The site on this DUF1963 domain-containing protein from Gemella posed a mixed chemical problem. Its loops and a short stretch of strand set aromatic rings, which favor burial, beside aspartates, which are costly to remove from water. A 63-residue minibinder had to accommodate both.

Target sequence: MITIEDINKVIEKIKNENTKEYISISINGDRGLNVKTSKFGGVPYIAQDTEVPVDAEGNQLALLAQINCTELPENDIYPKEGLLQFWISRDDSFGLFSKGTNVVKYIKDIDENITNGDVLSKYHLPSEDNDEEYSPFQERDASFALTFNKGTSTITATDFLFEDIAKDAIRELFPEEQVEDLYEDLDSEVYEKLFKAFEGVKHAIGGYPTFVQWDPRDPENKEAYNTMLLQIESEWDPNTKDNLIMWGDSGVANFFINKEKLANLDFEDVLFNWDCC

Starting binder sequence: MSFRERLLERIERALEEARRRLGDDDLDVDIRDRENDNGTFIFPLTIVSVNTGRRTIHLIRLR

Co-folded model of the target and the binder:
């Protein structure tokens, strides 16, 4: 029988063996930014001769995030230069059920003459005035400056590989115990301690993802989406006592890519997901 | 608990939270059916405060 003392050893083994470099993202308030800076929401960089991304029906997508890679601390996750943009649909599921509605763009060559005004001549900021549009941002035209910090993150209990990793750790440390199903074969107190020990990080580049419900990735195809490209959580503003970002009911959104495709700057196959309570 | 009962329970919880977040007990709710791969069902909800017009969305995920 696995005890609390035993599961503490399992937890430490899992943490020691399942840690990745990541970059945390913090919001620095709601203000206007130039087109080239990192931001959540706001005005994207769009080259003079480039069209605003649209869904299959011709409706403009909205900029969810733009990351200026030169603003990042030194890392082995993102490109060293350029802009990485994350676009989502404005519909009532943010395009979760439609193709071509979640677009990741990489822009290496930046025209320094492009202004917010140039972009706003063709890109329509999300607005409360259109009751058919939805946004995860409480202030739909908000533009949040970002701060980045390098760190490490540990696997989360909602990661699609977690249960197999935990079972393997138990088998290695306690080979005489026959734990085949974590929920059925552990006492409830032990199970609860195990799963509570692996809380995720908040807004992030790289590291391990967090989910409210479950990881959508296929455990039979572990390599396809093996890198977390971006994670954005719901965020509360203690100053206004209202949300800054809300994915449904306190939800999370994630973008995943294959590591080799990322290294080759190939963003055609990105898995987007969001869930909530 | 049956699938239908689980769905109704999730809807009730979503409405409880929406009442708090939108500050209105009087809500207009629209629920769409969706089916996803691997036997997972996702039900998008659009929730609108009748008195303020504030709105939110929600996803119910069931297996």
């Amino acid at each position: 029988m696995i005890t609390i003392e035993d599961i503490n050893k399992v937890i430490e083994k899992i943490k020691n063996e399942n840690t990745k470099e990541y970059i945390s993202i913090s919001i620095n308030g709601d203000r206007g930014l130039n087109v080239k800076t990192s931001k959540f929401g706001g005005v994207p960089y769009i080259a003079q001769d480039t069209e605003v991304p649209v869904d299959a029906e011709g409706n403009q997508l909205a900029l969810l995030a733009q990351i200026n890679c030169t603003e990042l601390p030194e890392n082995d996750i993102y490109p060293k230069e350029g802009l990485l943009q994350f676009w989502i649909s404005r519909d009532d599921s943010f395009g979760l059920f439609s193709k071509g509605t979640n677009v990741v763009k990489y822009i290496k060559d930046i025209d320094e003459n492009i202004t917010n005004g140039d972009v706003l001549s063709k890109y329509h900021l999300p607005s409360e005035d259109n009751d058919e549009e939805y946004s995860p941002f409480q202030e739909r035209d908000a533009s949040f400056a970002l701060t980045f910090n390098k760190g490490t993150s540990t696997i989360t209990a909602t990661d699609f590989l977690f249960e197999d990793i935990a079972k393997d750790a138990i088998r290695e440390l306690f080979p005489e115990e026959q734990v085949e199903d974590l929920y059925e074969d552990l006492d409830s107190e032990v199970y609860e301690k195990l799963f509570k020990a692996f809380e995720g990080v908040k807004h992030a580049i790289g590291g391990y993802p967090t989910f409210v419900q479950w990881d959508p990735r296929d455990p039979e195809n572990k390599e396809a989406y093996n890198t977390m490209l971006l994670q954005i959580e719901s965020e509360w503003d203690p100053n206004t006592k209202d949300n800054l970002i809300m994915w449904g009911d306190s939800g999370v959104a994630n973008f995943f890519i294959n590591k080799e495709k990322l290294a080759n700057l190939d963003f055609e196959d990105v898995l987007f997901n969001w869930d909530c309570c | 608990m049956s699938f239908r009962e689980r769905l109704l329970e999730r809807i009730e919880r979503a409405l409880e939270e929406a009442r708090r977040r939108l500050g209105d007990d009087d809500l207009d709710v629209d629920i769409r059916d969706r089916e996803n791969d691997n036997g997972t069902f996702i039900f998008p909800l659009t929730i609108v405060s009748v008195n303020t017009g504030r709105r939110t969305i929600h996803l119910i995920r069931l297996r």

Every structure and outcome here was computed, and no affinity was measured.

In the starting model, three binder strands faced the target's Asp92, Phe97, Tyr134, Trp214 and Trp274, while a helix passed its Asp249. Each step mutated the baseline, meaning the best binder so far. All residues numbered above 63 belong to the target.

After the first step, arginine 34 to tyrosine with arginine 63 to tyrosine, predicted affinity was lower. The binder's Arg34, in the first strand, had rested on the target's Phe97, and its terminal Arg63 on Trp214. Arginine can stack its charged end against an aromatic ring, an attraction that tyrosine may not have replaced. The variant could not be placed reliably, however, and neither mutation could be blamed alone.

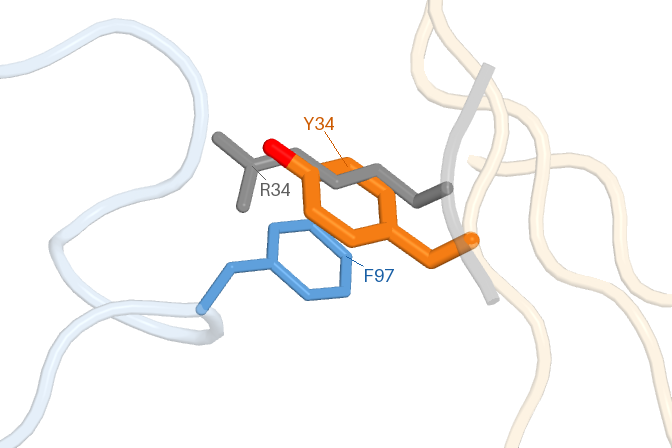
Arginine 34 to tyrosine beside the target's Phe97, with the old side chain gray, the new one orange and the target's residues blue. The close-ups each come from a single predicted structure, whose polar contacts are dashed; the description keeps to bonds found in a majority of the models.

Carrying leucine 59 to isoleucine and arginine 61 to phenylalanine, the modelled complex appeared far less stable than the baseline. In the binder's third strand, Leu59 had touched the target's Trp274, while Arg61 lay against Gln213, Trp214 and Asp275 and hydrogen-bonded to Asn273 and the Trp274 backbone. A phenylalanine side chain cannot make those bonds, and isoleucine branches closer to the backbone than leucine. Either could have mattered, as no dependable arrangement emerged.

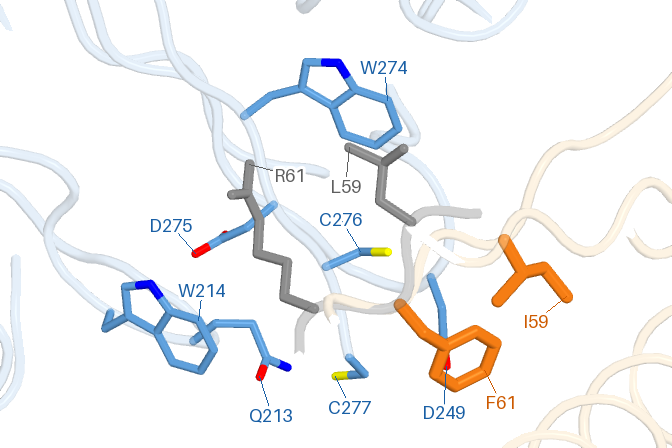
Arginine 61 to phenylalanine and leucine 59 to isoleucine, laid onto the earlier pose near the target's Gln213, Trp214 and Trp274.

Predicted binding after leucine 59 to tyrosine alone deteriorated sharply. The model gave no trustworthy position for the binder, but a plausible inference was that the space beside the target's Trp274 suited leucine better than a longer, rigid ring with a polar tip.

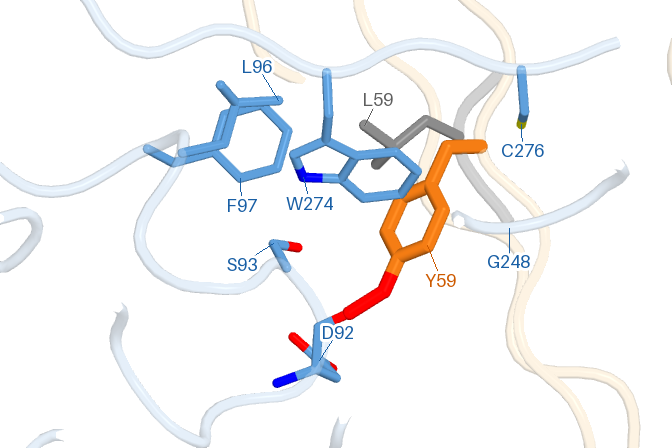
Leucine 59 to tyrosine among the target's Leu96, Phe97, Trp274 and Cys276.

When the mutation isoleucine 57 to lysine was introduced, computed binding declined. This third-strand isoleucine had nestled among the target's Asp92, Phe94, Tyr134 and Trp274. The lysine's contacts remained uncertain, but burying a charge among three rings probably cost more than the nearby aspartate could repay.

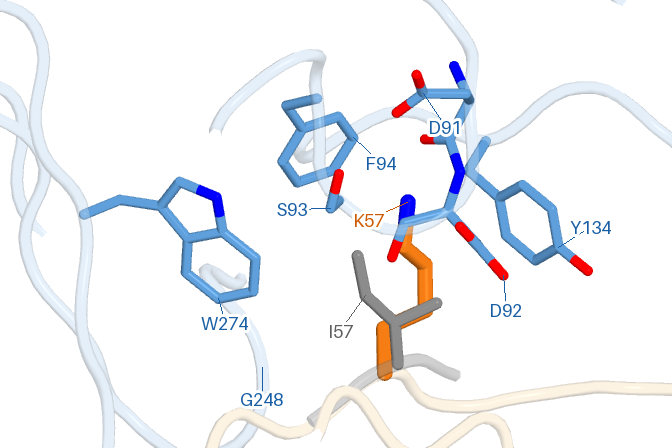
Isoleucine 57 to lysine, laid onto the earlier pose among the target's Asp92, Phe94, Tyr134 and Trp274.

With proline 44 mutated to leucine, the binder was predicted to hold the target more tightly. Proline, in the second strand, had reached only the target's Phe97, whereas leucine also met Asp92, Ser93 and Trp274. Nearby, the binder's Arg32 gained contact with Phe97, and Arg34 a hydrogen bond to the Leu96 backbone. Greater reach probably helped, as might restoring the backbone NH that proline denies a strand. This design became the baseline.

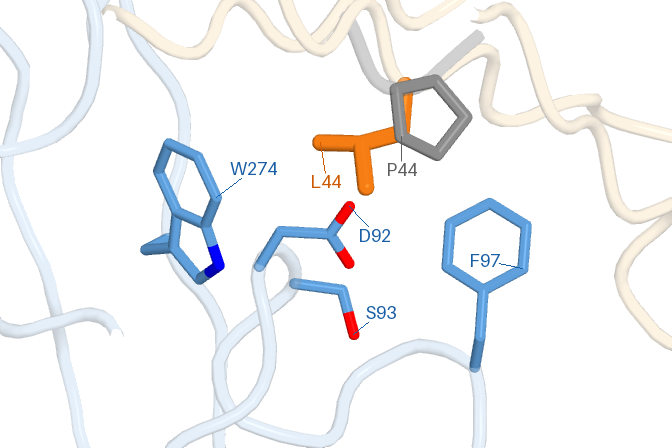
Proline 44 to leucine with the target's Asp92, Ser93, Phe97 and Trp274.

Owing to arginine 10 to glutamate and glutamate 17 to aspartate, both in the helix, the modelled interaction was undermined. Arg10 had only grazed the target's Gln213 and Cys277, and glutamate made no lasting contact. Asp17 kept a negative charge close to the target's Asp249 and now pressed against it, while the binder's His58 lost its contact there. A more negative helix may have been unwelcome beside that carboxylate.

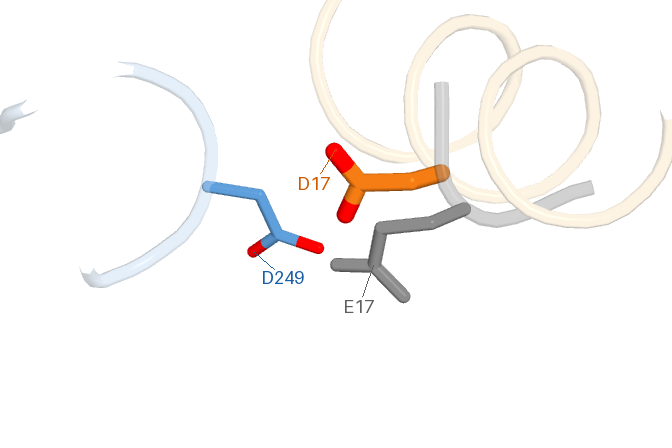
Glutamate 17 to aspartate beside the target's Asp249.

After arginine 21 to asparagine and histidine 58 to tyrosine, expected affinity was lower. From the helix, Arg21 had touched the target's Met246, hydrogen-bonded to the Gly248 backbone and formed a salt bridge with Asp249, which the short, neutral asparagine scarcely reached. In the third strand, Tyr58 kept histidine's contact with Asp249 but lost both Cys276 and a hydrogen bond to the Cys277 backbone. Either set of losses could have explained the result.

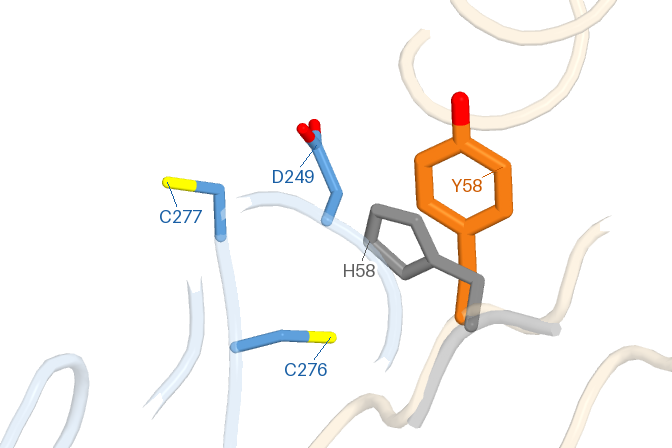
Histidine 58 to tyrosine near the target's Asp249, Cys276 and Cys277.

Carrying arginine 63 to proline, the computed complex appeared less stable than the baseline. Both versions of this terminal residue lay against the target's Trp214, so the contacts alone offered no explanation. The loss of a cation beside the ring was one possibility.

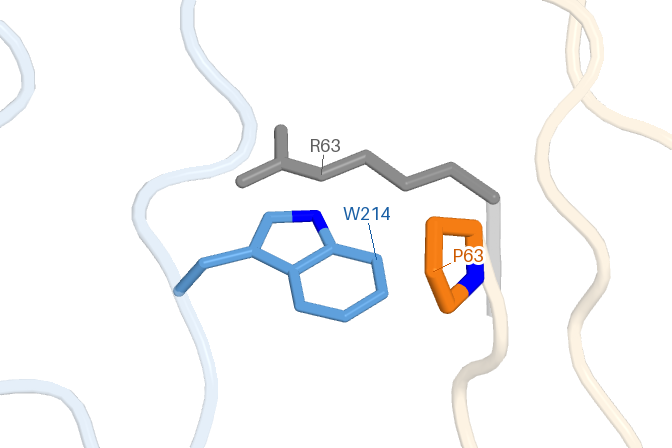
Arginine 63 to proline beside the target's Trp214.

Modelled binding after arginine 32 to glutamine deteriorated greatly. This first-strand arginine had paired with the target's Asp92 while leaning on Phe97, and with glutamine the binder found no convincing placement. Glutamine can donate hydrogen bonds but is neutral, which suggested that charge mattered here.

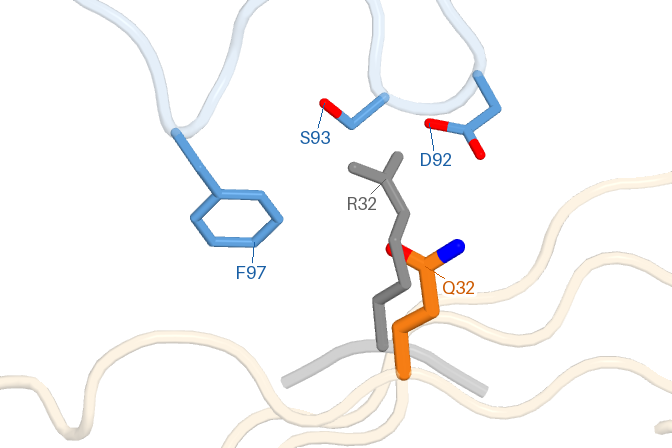
Arginine 32 to glutamine near the target's Asp92, Ser93 and Phe97.

When arginine 32 to lysine was introduced, predicted binding held steady. Lysine preserved both the salt bridge to the target's Asp92 and the contact with Phe97, supporting the inference that this baseline needed a flexible, positive side chain here more than arginine itself. Arg32 was retained.

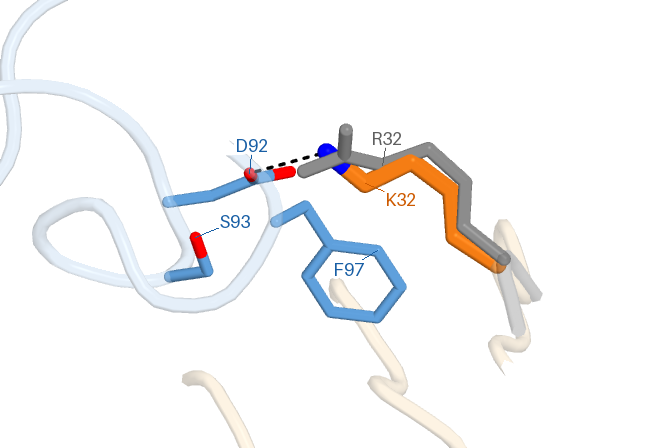
Arginine 32 to lysine near the target's Asp92, Ser93 and Phe97.

With leucine 44 to arginine and lysine replacing arginine 61, the binder was expected to grip the target more tightly. Arg44 gave up the target's Ser93 and Trp274 but stayed against Phe97 and formed a salt bridge with Asp92, as the binder's Arg32 lost its own. Lys61 kept the hydrogen bonds to Asn273 and the Trp274 backbone and added contact with Asp275. Arginine at 44 seemed to serve ring and acid together, although the two mutations' shares could not be separated. Both entered the baseline.

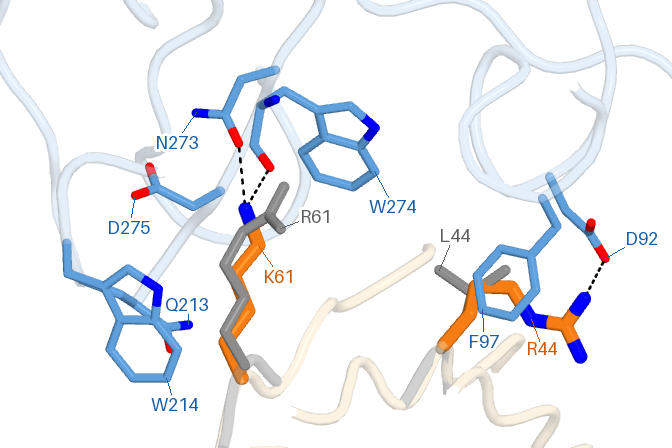
Arginine 61 to lysine and leucine 44 to arginine with the target's Asp92, Phe97, Asn273, Trp274 and Asp275.

Through threonine 40 to valine, the predicted interaction was weakened. These similarly shaped residues both met the target's Trp214 from the second strand. The contacts did not explain the difference, though they left open a role for threonine's hydroxyl.

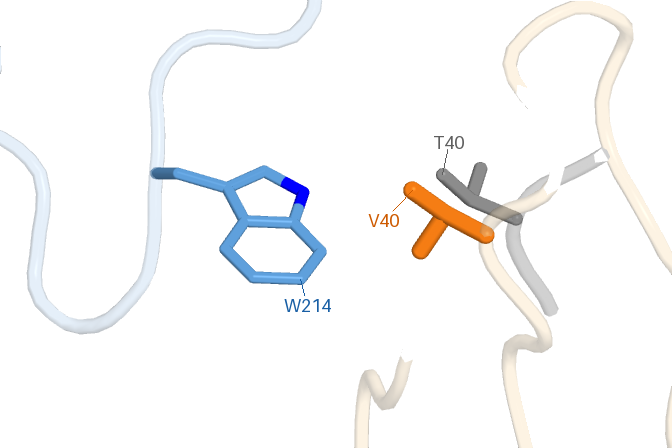
Threonine 40 to valine beside the target's Trp214.

After glutamate 17 to arginine and threonine 46 to valine, computed affinity was higher. On the helix, a like-charge encounter with the target's Asp249 became a salt bridge. In the second strand, Val46 simply rested on Asp92, giving up threonine's hydrogen bond to it and the contact with Tyr134. The charge reversal was the more obvious chemical explanation, but it was not tested alone. Both mutations were carried forward.

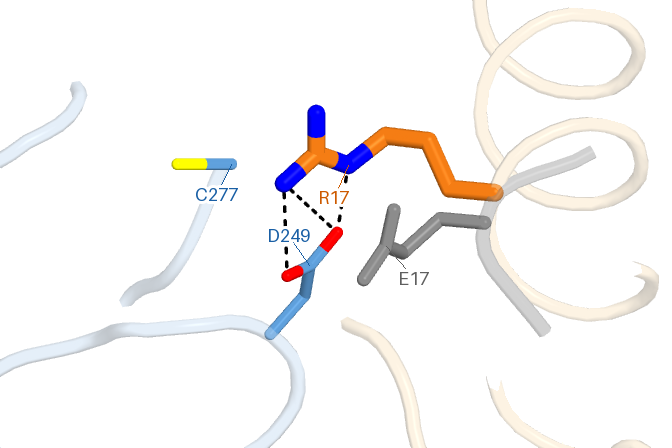
Glutamate 17 to arginine near the target's Asp249 and Cys277.

Carrying arginine 34 to asparagine, the predicted complex appeared far less stable than the baseline. Arg34 had covered the target's Phe97 and hydrogen-bonded to the Leu96 backbone, whereas asparagine, probably too short, held no persistent contact. The binder's Arg32 also left Phe97 and regained its salt bridge with Asp92, while Glu35 came against the ring, a rearrangement that evidently did not compensate.

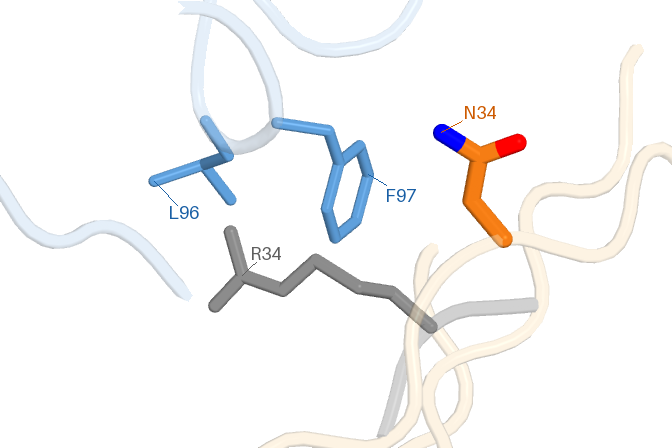
Arginine 34 to asparagine near the target's Leu96 and Phe97.

Computed binding after aspartate 33 to threonine together with arginine 34 to asparagine deteriorated, though less severely than with asparagine alone. Here Asn34 touched the target's Phe97 but still lacked the bond to Leu96. The binder's residue 33 only brushed Phe97 in either form, so any cushioning by threonine was probably indirect.

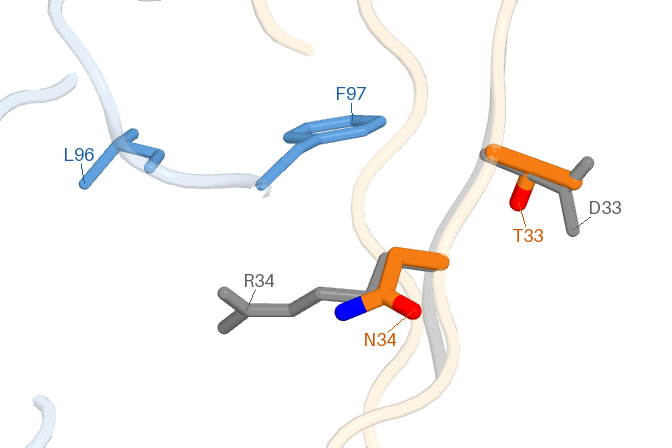
Arginine 34 to asparagine and aspartate 33 to threonine near the target's Leu96 and Phe97.

When leucine 59 to tryptophan and isoleucine 60 to glutamine were introduced, predicted binding declined steeply, and the complex had no well-defined geometry. Leu59 had lain against the target's Trp274, with its backbone bonded to Gln213, which Ile60 hardly touched. Crowding at 59 would agree with the tyrosine result, although glutamine may also have disturbed the strand.

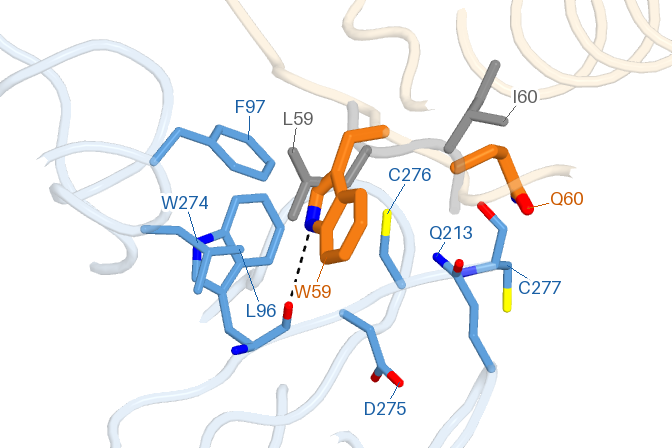
Leucine 59 to tryptophan and isoleucine 60 to glutamine near the target's Phe97, Gln213 and Trp274.

With glutamate 9 mutated to leucine, the binder was predicted to bind much like the baseline. Neither residue at this helix position engaged the target consistently, which fitted the outcome, and the mutation was not kept.

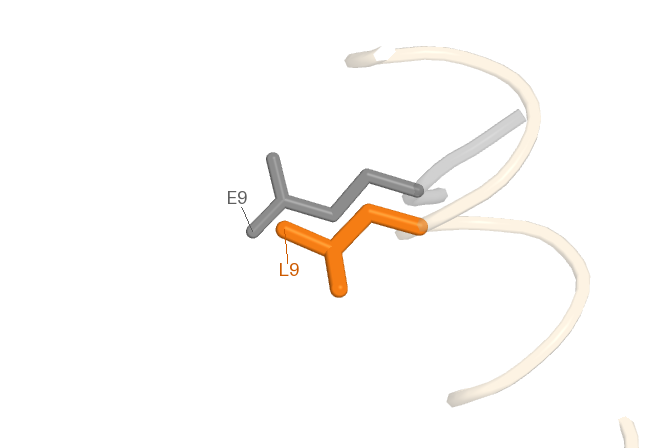
Glutamate 9 to leucine, with no target residue close enough to be drawn.

Under isoleucine 42 to leucine and asparagine 51 to arginine, the modelled interaction was essentially undisturbed. In the second strand, Leu42 kept the hydrophobic contact with the target's Phe97 and added Leu96, while loop residue 51 had no regular partner before or after. Neither mutation was adopted.

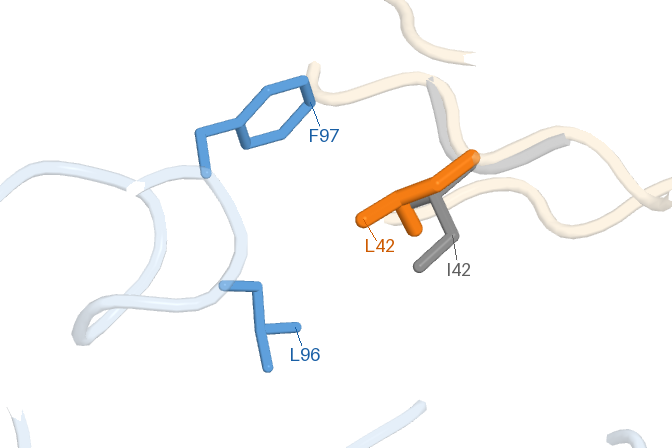
Isoleucine 42 to leucine beside the target's Leu96 and Phe97.

The best design overall therefore carried glutamate 17 to arginine, proline 44 to arginine, threonine 46 to valine and arginine 61 to lysine. Its predicted binding was far better than that of the starting binder, and its interface was modelled with confidence.

Final binder sequence: MSFRERLLERIERALERARRRLGDDDLDVDIRDRENDNGTFIFRLVIVSVNTGRRTIHLIKLR

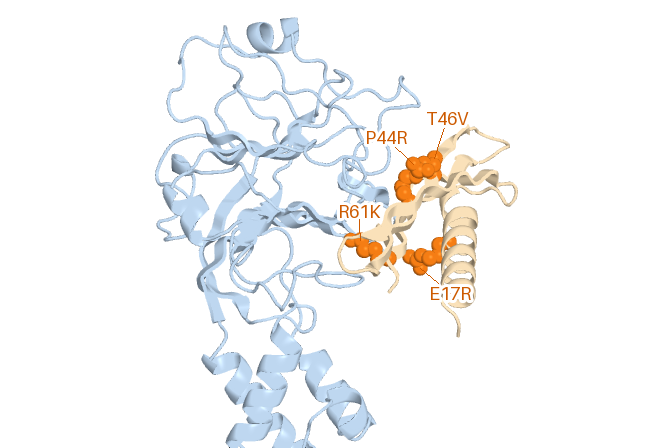
The whole final complex, with the target pale blue, the binder pale orange and the side chains that differ from the start as orange spheres.

The predictions favored a binder with long, positive side chains around a compact aliphatic center. Arg17 and Arg44 paired with the target's Asp249 and Asp92, while Arg32, Arg34 and Arg44 gathered around Phe97, with Arg34 also reaching the Leu96 backbone. Thr40, Lys61 and Arg63 met Trp214, and Lys61 and His58 supplied hydrogen bonds to the target's C-terminal segment. At the center, the models preferred Ile57 and Leu59 against Trp274 and accepted isoleucine or leucine at 42 against Phe97.

They disfavored aromatic bulk at binder position 59, lysine at 57, valine at 40, proline at 44 or 63, and neutral amides in place of arginine at 32 or 34. Less certainly, because the evidence came from paired mutations, they also argued against a more acidic helix near the target's Asp249 and against removing the hydrogen bonds made by binder positions 21, 58 and 61.